# Fitting a minibinder to a Sel1 repeat protein

How do you cover greasy side chains when charged ones sit right beside them? This site, on a Sel1 repeat family protein from FCB group bacteria, mixes leucines and tryptophans with arginines and glutamates. Burying nonpolar surface pays, but stripping water from a charge is costly without a partner.

The target sequence is: MSRAFVNEDAGGPERRYNLPKRDDPGYDAAAAWALLEGANAGDSYGAELATGYGWGEPRLRPHVERILADARAEGNERLQQLAERFLRA

The starting 84-residue minibinder is: QNLSEKDRKELYKKRKEYLESGKEPEFLKDIAERYGDPSVAKKHFAKMKEEYKKNPSEEMLEKAFFDVELDIFEENAKKRREQQ

Modelled complex:
Amino acid sequence: MSRAFVNEDAGGPERRYNLPKRDDPGYDAAAAWALLEGANAGDSYGAELATGYGWGEPRLRPHVERILADARAEGNERLQQLAERFLRA
Amino acid sequence: QNLSEKDRKELYKKRKEYLESGKEPEFLKDIAERYGDPSVAKKHFAKMKEEYKKNPSEEMLEKAFFDVELDIFEENAKKRREQQ
């Protein structure tokens, strides 16, 4: 029995990834950020569990494309790398 | 928003400790439980260990480890799609 799957509401009130409620219109944008933050921190699996989306999820691509555009404009190399990896997955 | 440089440095330090101790990183255990087959993750982690032996630079290891983790998740995501 895997302890890693004990409960999907492990994201709790303070939510490490600051996710809104699932029915919030901004949820997918926040989930895209959370997945990139998770990859940066070595918590990619935790971010997938928290958001309910997998790395490279097609539904999140428009949000990650916007993040990539902003990262390029700002010269944020690490964010650019993560966003590019997400989009090619 | 900006990604935390502190978080990335802490990740590198934790992973370096695992490499030096011979223990598997926690994320390999999570991958095994989630996907049921850790072979992809073990393959990539073994490759990273070989690279560290050749170039024991903290900067090089940080970059290589970052890429390896994403390679693992990308390959597992592909496998999951092909199964369903």
């Amino acid at each position: 029995m895997s302890r890693a799957f004990v409960n999907e509401d492990a994201g709790g009130p303070e939510r490490r990834y600051n996710l809104p409620k699932r029915d919030d219109p901004g949820y997918d944008a926040a989930a895209a950020w959370a997945l990139l933050e998770g990859a940066n921190a070595g918590d990619s699996y935790g971010a997938e569990l928290a958001t309910g989306y997998g790395w490279g999820e097609p539904r999140l691509r428009p949000h990650v494309e916007r993040i990539l555009a902003d990262a390029r404009a700002e010269g944020n190399e690490r964010l650019q790398q993560l966003a590019e990896r997400f989009l090619r997955a | 928003q900006n990604l935390s440089e502190k978080d990335r440095k802490e990740l590198y330090k934790k992973r370096k400790e695992y490499l030096e101790s011979g223990k598997e990183p926690e994320f390999l255990k999570d991958i095994a439980e989630r996907y049921g087959d850790p072979s992809v993750a073990k393959k990539h982690f073994a490759k990273m260990k070989e690279e560290y032996k050749k170039n024991p630079s903290e900067e090089m290891l940080e970059k290589a480890f970052f890429d390896v983790e994403l390679d693992i998740f990308e390959e597992n995501a592909k496998k999951r799609r092909e199964q369903q």

Every structure and binding effect here comes from computation, not measurement. A script chooses the replacements, and each mutant is built on and compared with the best design so far, the incumbent.

## 1. What does N2S+F73L do?

Binder Asn2, in the N-terminal loop, grazes target Trp33 and Asn76. Phe73, on binder helix 4, rests against target Ser44, Tyr45 and Glu48.

Prediction: Computed affinity is much higher, making this mutant the incumbent. Ser2 has no lasting contact, while Leu73 meets target Ser44 and Trp55, and binder Ala77 also reaches that tryptophan. A smaller side chain may seat the helix better, though neither replacement is tested alone.

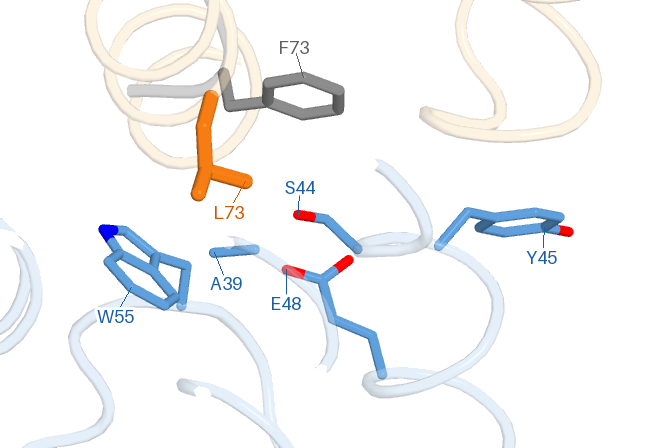
F73L near target Ser44, Tyr45, Glu48 and Trp55, with the old side chain gray, the new one orange and target residues blue. Only one of the repeated predictions is pictured each time, with dashes for its possible hydrogen bonds; the text goes by what most predictions agree on, which may be fewer bonds.

## 2. How does R34K+F66S fare?

Arg34, on binder helix 2, touches target Gly42 and shares a backbone hydrogen bond with target Tyr45. Binder Phe66, on helix 4, covers target Arg78, Gln81 and Leu82.

Prediction: Modelled affinity is essentially unchanged, so the incumbent stays. The binder shifts, with Lys34 against target Tyr45 and Ser66 hydrogen-bonded to target Arg78 and the Ala39 backbone. Gains and losses may cancel.

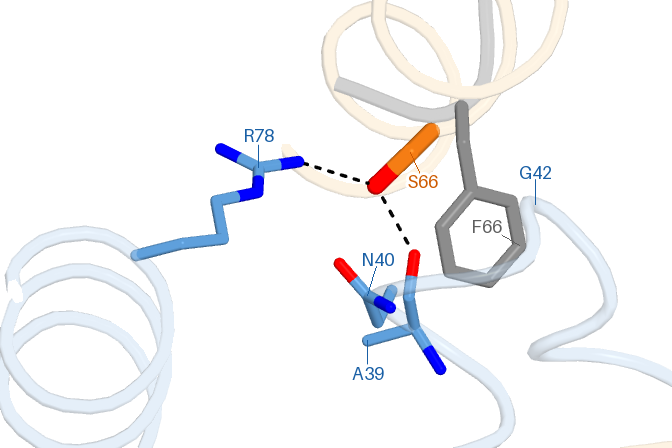
F66S near target Ala39 and Arg78, with the old binder overlaid on the new pose.

## 3. What happens with E74R?

Binder Glu74, on helix 4, forms salt bridges with target Arg85 and Arg88.

Prediction: Expected affinity is far lower, and no reliable binding geometry emerges. The charge reversal probably turns attraction to those arginines into repulsion.

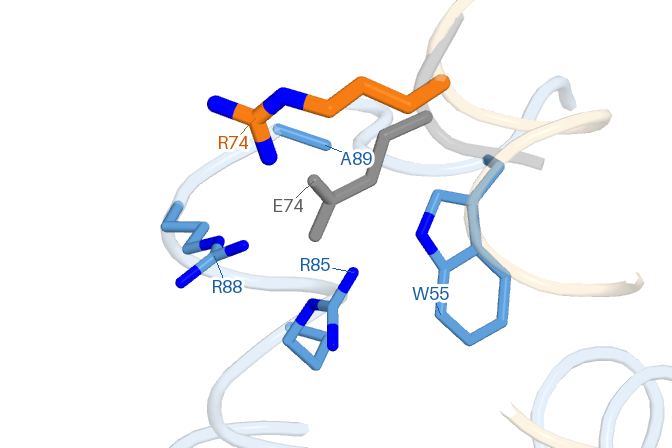
E74R overlaid on the earlier pose, beside target Arg85 and Arg88.

## 4. What does L70P change?

Binder Leu70, within helix 4, lies against target Gln81, Leu82 and Arg85.

Prediction: This mutant has much lower predicted affinity. The binder moves, and Pro70 retains only target Arg85. Proline lacks leucine's reach and the backbone NH that a helix uses, so both packing and helix shape may suffer.

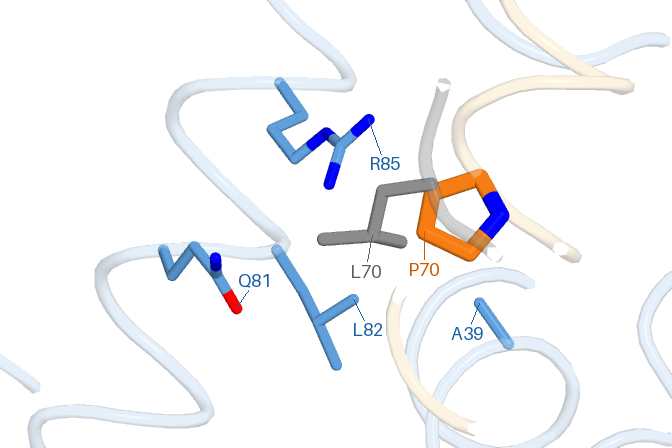
L70P beside target Gln81, Leu82 and Arg85.

## 5. What about F66S alone?

Binder Phe66 sets its ring against target Arg78, Gln81 and Leu82.

Prediction: Affinity is predicted to be lower. Ser66 again hydrogen-bonds to target Arg78 and the Ala39 backbone, while a shift pulls binder Leu3 off target Asn40, Arg78 and Leu79. These bonds seem a poor substitute for the ring, which suggests that R34K compensates in mutant 2.

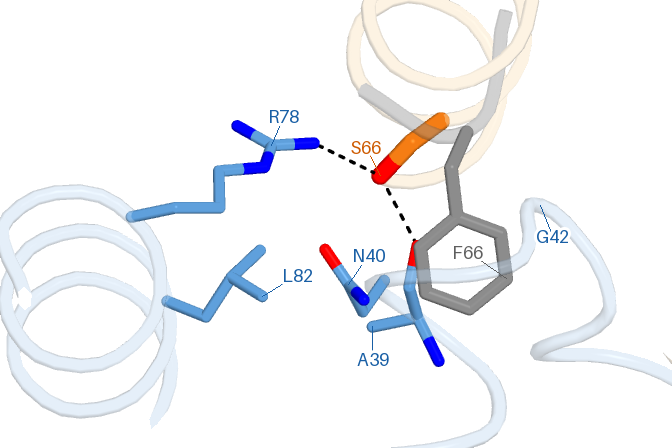
F66S near target Ala39, Arg78 and Leu82, with the old binder overlaid on the new pose.

## 6. Where does D7E+F66S land?

Asp7, on binder helix 1, pairs with target Arg16 and touches target Ala41. Binder Phe66 still covers target Arg78, Gln81 and Leu82.

Prediction: Computed affinity comes out lower. Glu7 keeps the salt bridge, and Ser66 makes its earlier hydrogen bonds as the binder shifts. Given mutant 5, the missing ring is the likely cause.

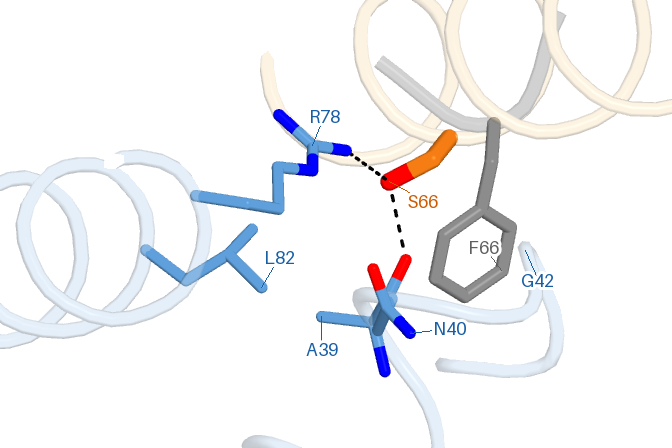
F66S beside target Ala39, Asn40 and Arg78, with the old binder superposed on the new pose.

## 7. What follows from R8H+L70E?

Binder Arg8, on helix 1, touches target Arg78 despite their shared charge. Binder Leu70 contacts target Gln81, Leu82 and Arg85.

Prediction: The pair gives far lower modelled affinity. His8 stays against target Arg78. Glu70 gains a salt bridge to target Arg88, but binder Asp71 and Glu74 lose theirs to target Arg85. The added acid may disrupt the charge network, though histidine's share is unknown.

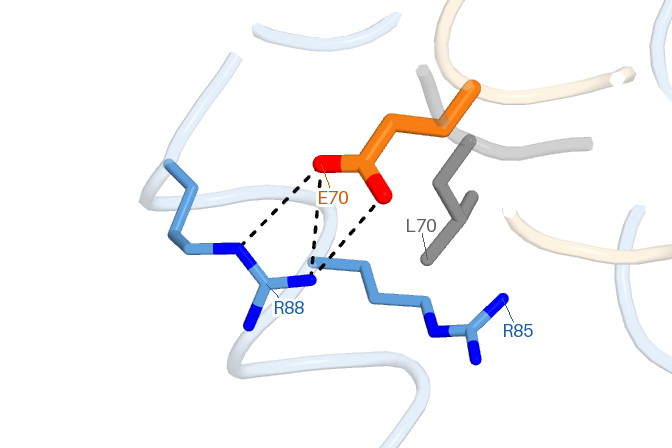
L70E with target Arg85 and Arg88, the old binder overlaid on the new pose.

## 8. How does L70D compare?

Here only binder Leu70 changes, where it meets target Gln81, Leu82 and Arg85.

Prediction: Expected affinity is much lower, and the binder cannot be placed with confidence. Burying a short, charged side chain is probably costly. Like proline and glutamate, aspartate also gives up leucine's nonpolar reach.

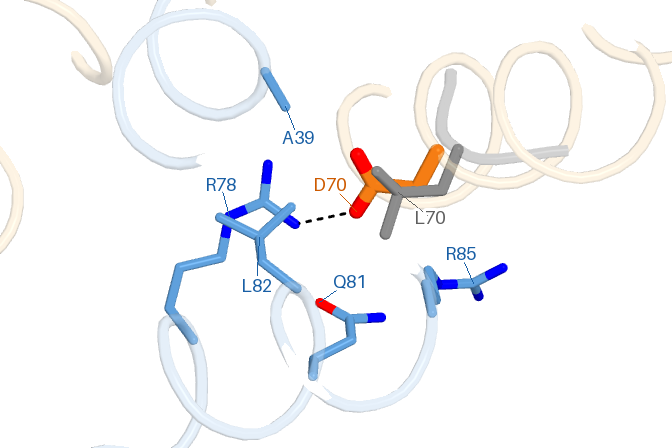
L70D near target Gln81, Leu82 and Arg85.

## 9. What about D7E alone?

Binder Asp7 forms a salt bridge with target Arg16 and leans on target Ala41.

Prediction: Higher computed affinity makes this the new incumbent. Glu7 keeps both contacts, although it nears the like-charged target Glu37. Binder Ser4 gains a backbone hydrogen bond to that glutamate as binder Leu3 leaves it. The benefit may come from this loop adjustment.

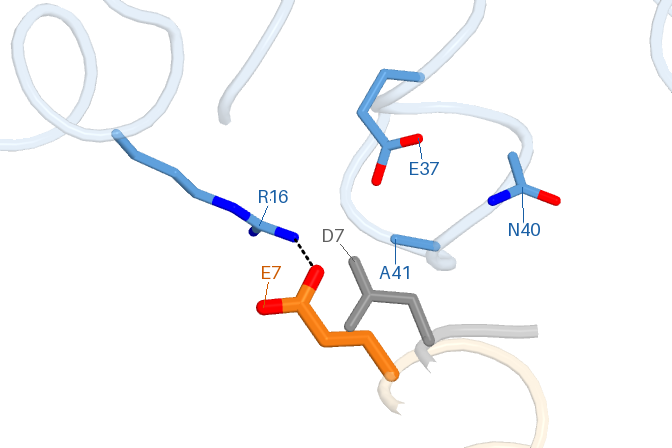
D7E among target Arg16, Glu37 and Ala41.

## 10. What does L3P+L73F do?

Binder Leu3 nestles among target Trp33, Asn40, Arg78, Leu79 and Leu82. Binder Leu73 touches target Ser44 and Trp55.

Prediction: Modelled affinity ends up far lower. Pro3 makes no stable contact, and binder Gln1 lets go of target Trp33. Phe73 adds target Tyr45 and Glu48 to that position's partners. Losing the loop's anchor is a plausible cause, but the restored ring may also contribute.

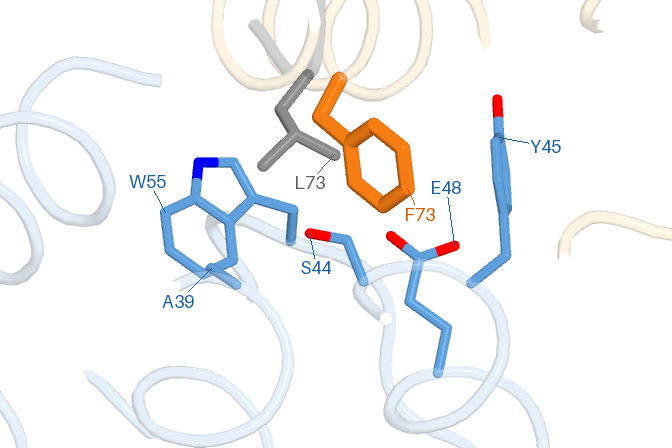
L73F beside target Ser44, Tyr45, Glu48 and Trp55.

## 11. How does Q1F+R81S fare?

Binder Gln1 touches and hydrogen-bonds to target Trp33. Binder Arg81, late in helix 4, only brushes target Ala89.

Prediction: The result is lower predicted affinity. Phe1 spreads over target Trp33, Leu36, Glu37, Asn40, Leu79 and Leu82, while Ser81 has no steady partner. Binder Leu3 loses target Trp33, so the ring may be competing for an occupied patch.

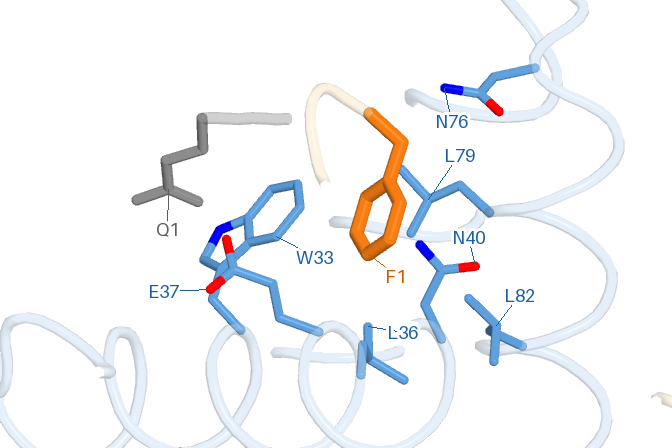
Q1F near target Trp33, Leu36 and Leu79, with the old binder overlaid on the new pose.

## 12. What happens with R34G+F66N?

Binder Arg34 now hydrogen-bonds to the target backbone at Ala41, Gly42, Ser44 and Tyr45. Binder Phe66 rests on target Arg78, Gln81 and Leu82.

Prediction: Affinity is computed to be much lower. In a shifted pose, Gly34 merely skims target Tyr45, and Asn66 holds only target Arg78. Either loss could matter, and glycine may also loosen helix 2.

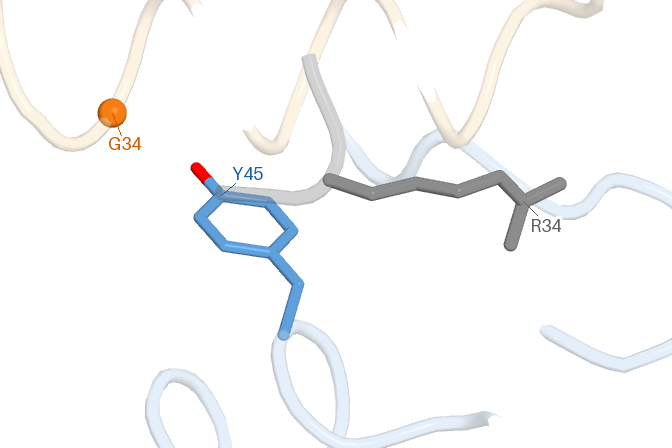
R34G near target Tyr45, with the old binder superposed on the new pose.

## 13. Where does E7T+L73A land?

Binder Glu7 pairs with target Arg16, touches target Ala41 and sits near target Glu37. Binder Leu73 meets target Ser44 and Trp55.

Prediction: Modelled affinity is higher, and both replacements join the incumbent. Thr7 only grazes target Ala41, while Ala73 keeps target Trp55. Binder Arg8 gains a hydrogen bond to target Asn40, and binder Glu69 reaches target Ala39. Less bulk or less charge repulsion may outweigh the lost salt bridge, but the effects cannot be separated.

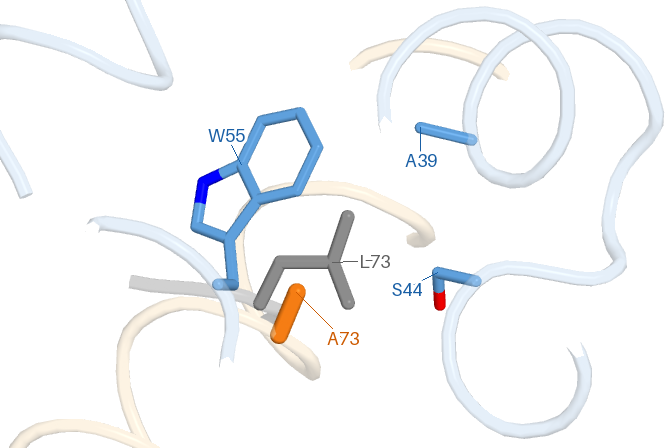
L73A beside target Ala39, Ser44 and Trp55.

## 14. What does L3T+L70Q change?

Binder Leu3 fills the patch around target Trp33, Leu79 and Leu82. Binder Leu70 now touches target Trp55, Leu82 and Arg85.

Prediction: Expected affinity is far lower than the incumbent's. The binder shifts, leaving Thr3 against target Arg16, while Gln70 touches target Arg85 and hydrogen-bonds to target Ser44. Both polar replacements give up hydrophobic packing, probably at a cost.

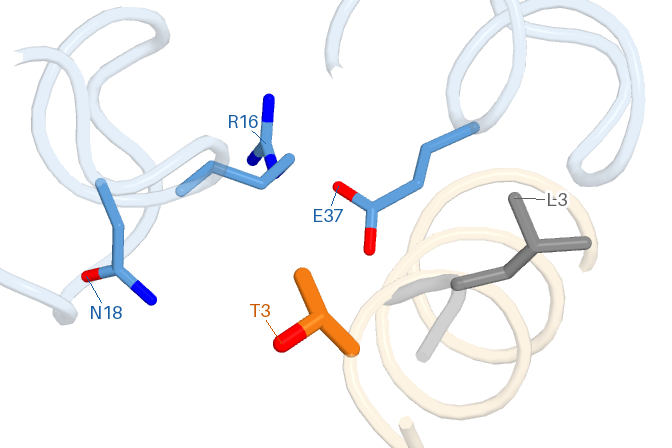
L3T near target Arg16, Asn18 and Glu37, with the old binder overlaid on the new pose.

## 15. What follows from R8L+K29Q?

Binder Arg8 hydrogen-bonds to target Asn40 and lies against target Arg78. Binder Lys29, on helix 2, has no persistent target contact.

Prediction: This mutant's computed affinity is much lower. Leu8 touches target Asn40 without the hydrogen bond, and Gln29 remains off the interface. Arginine's contacts may be worth its repulsion, although an indirect effect of K29Q is possible.

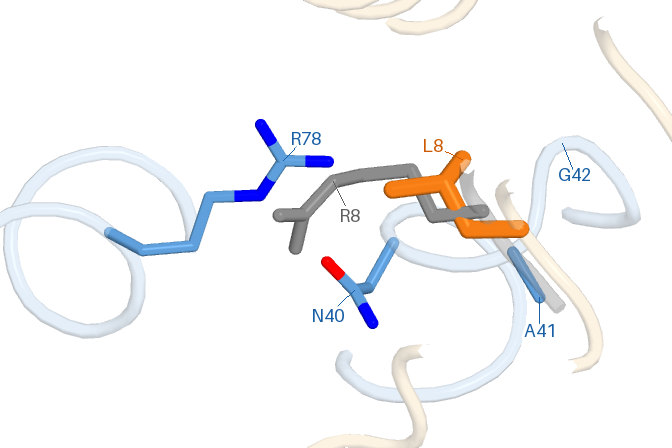
R8L beside target Asn40 and Arg78.

## 16. How does E69Y compare?

Binder Glu69, on helix 4, touches target Ala39 and Gly42 and hydrogen-bonds to both the backbone and side chain of target Ser44.

Prediction: The replacement leaves predicted affinity far lower. Tyr69 hardly engages target Gly42 and Ser44, and binder Leu3 slips off target Trp33, Arg78 and Leu79 as the pose changes. The bulky ring apparently cannot reproduce the carboxylate's hydrogen bonds.

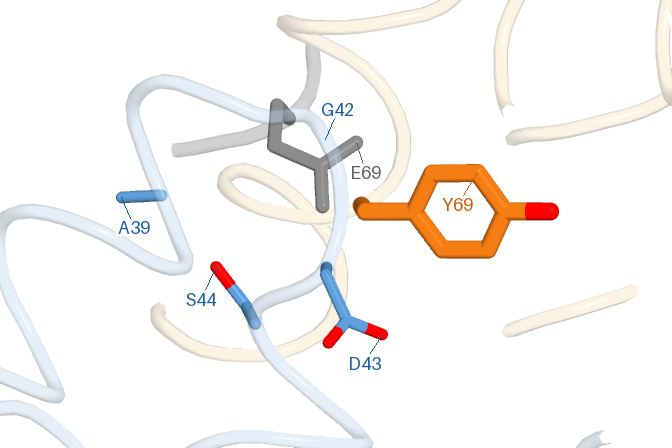
E69Y near target Ala39, Gly42 and Ser44.

## 17. What does S2W+A73W do?

Binder Ser2 brushes target Trp33, and binder Ala73 sits against target Trp55.

Prediction: Modelled affinity is much lower, with no trustworthy pose. Tryptophan may be too large at position 73, but there are no dependable contacts to show which replacement is responsible.

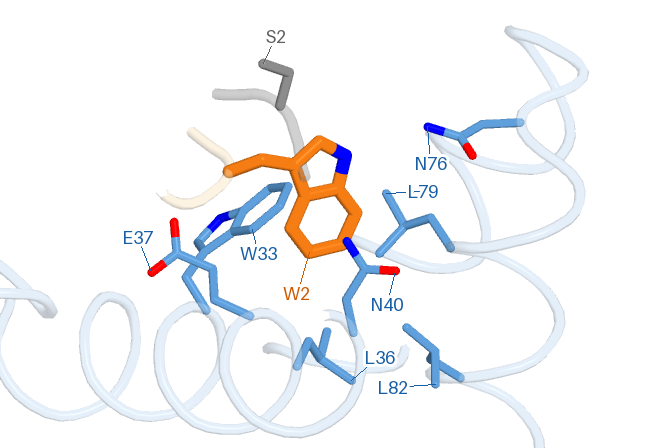
S2W near target Trp33, Asn76 and Leu79.

## 18. What happens with L3F+R80M?

Binder Leu3 contacts target Trp33, Glu37, Asn40, Arg78, Leu79 and Leu82. Binder Arg80, on helix 4, forms a salt bridge with target Glu48.

Prediction: Affinity is expected to be far lower. The binder shifts, Phe3 trades target Arg78 for Leu36, and Met80 finds no steady partner. The larger ring, the lost salt bridge or both could be responsible.

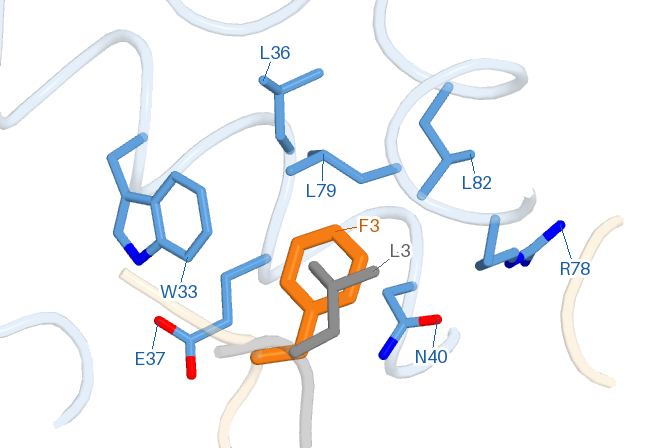
L3F among target Trp33, Leu36, Leu79 and Leu82.

## What this target wants

The best design is mutant 13, which differs from the start by N2S+D7T+F73A. Its predicted affinity is far higher than the starting design's, and its interface is modelled with confidence.

Its sequence is: QSLSEKTRKELYKKRKEYLESGKEPEFLKDIAERYGDPSVAKKHFAKMKEEYKKNPSEEMLEKAFFDVELDIAEENAKKRREQQ

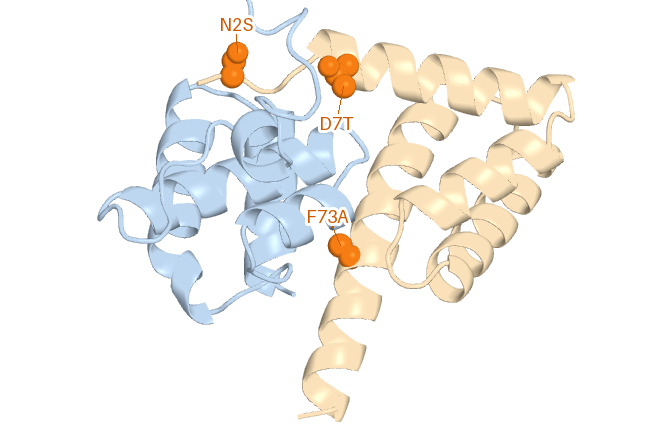
The final complex, with the target pale blue, the binder pale orange and side chains that differ from the start as orange spheres.

The predictions favor a nonpolar core on binder helix 4: Phe66 over target Arg78, Gln81 and Leu82, and Leu70 against target Trp55, Leu82 and Arg85. Around it they favor acids, with binder Glu69 hydrogen-bonding to target Ser44 and binder Glu74 pairing with target Arg85 and Arg88. Binder Asp67 and Asp71 also pair with target Arg85, but are never varied.

Paired replacements suggest, less firmly, keeping binder Leu3 in the patch around target Trp33, a small residue at binder position 73 against target Trp55, and binder Arg8 and Arg80 facing target Asn40 and Glu48, respectively.

The predictions argue against proline or polar residues in the nonpolar core, a positive charge at binder position 74 and a bulky ring at 69. They also caution against chasing new contacts that displace established ones.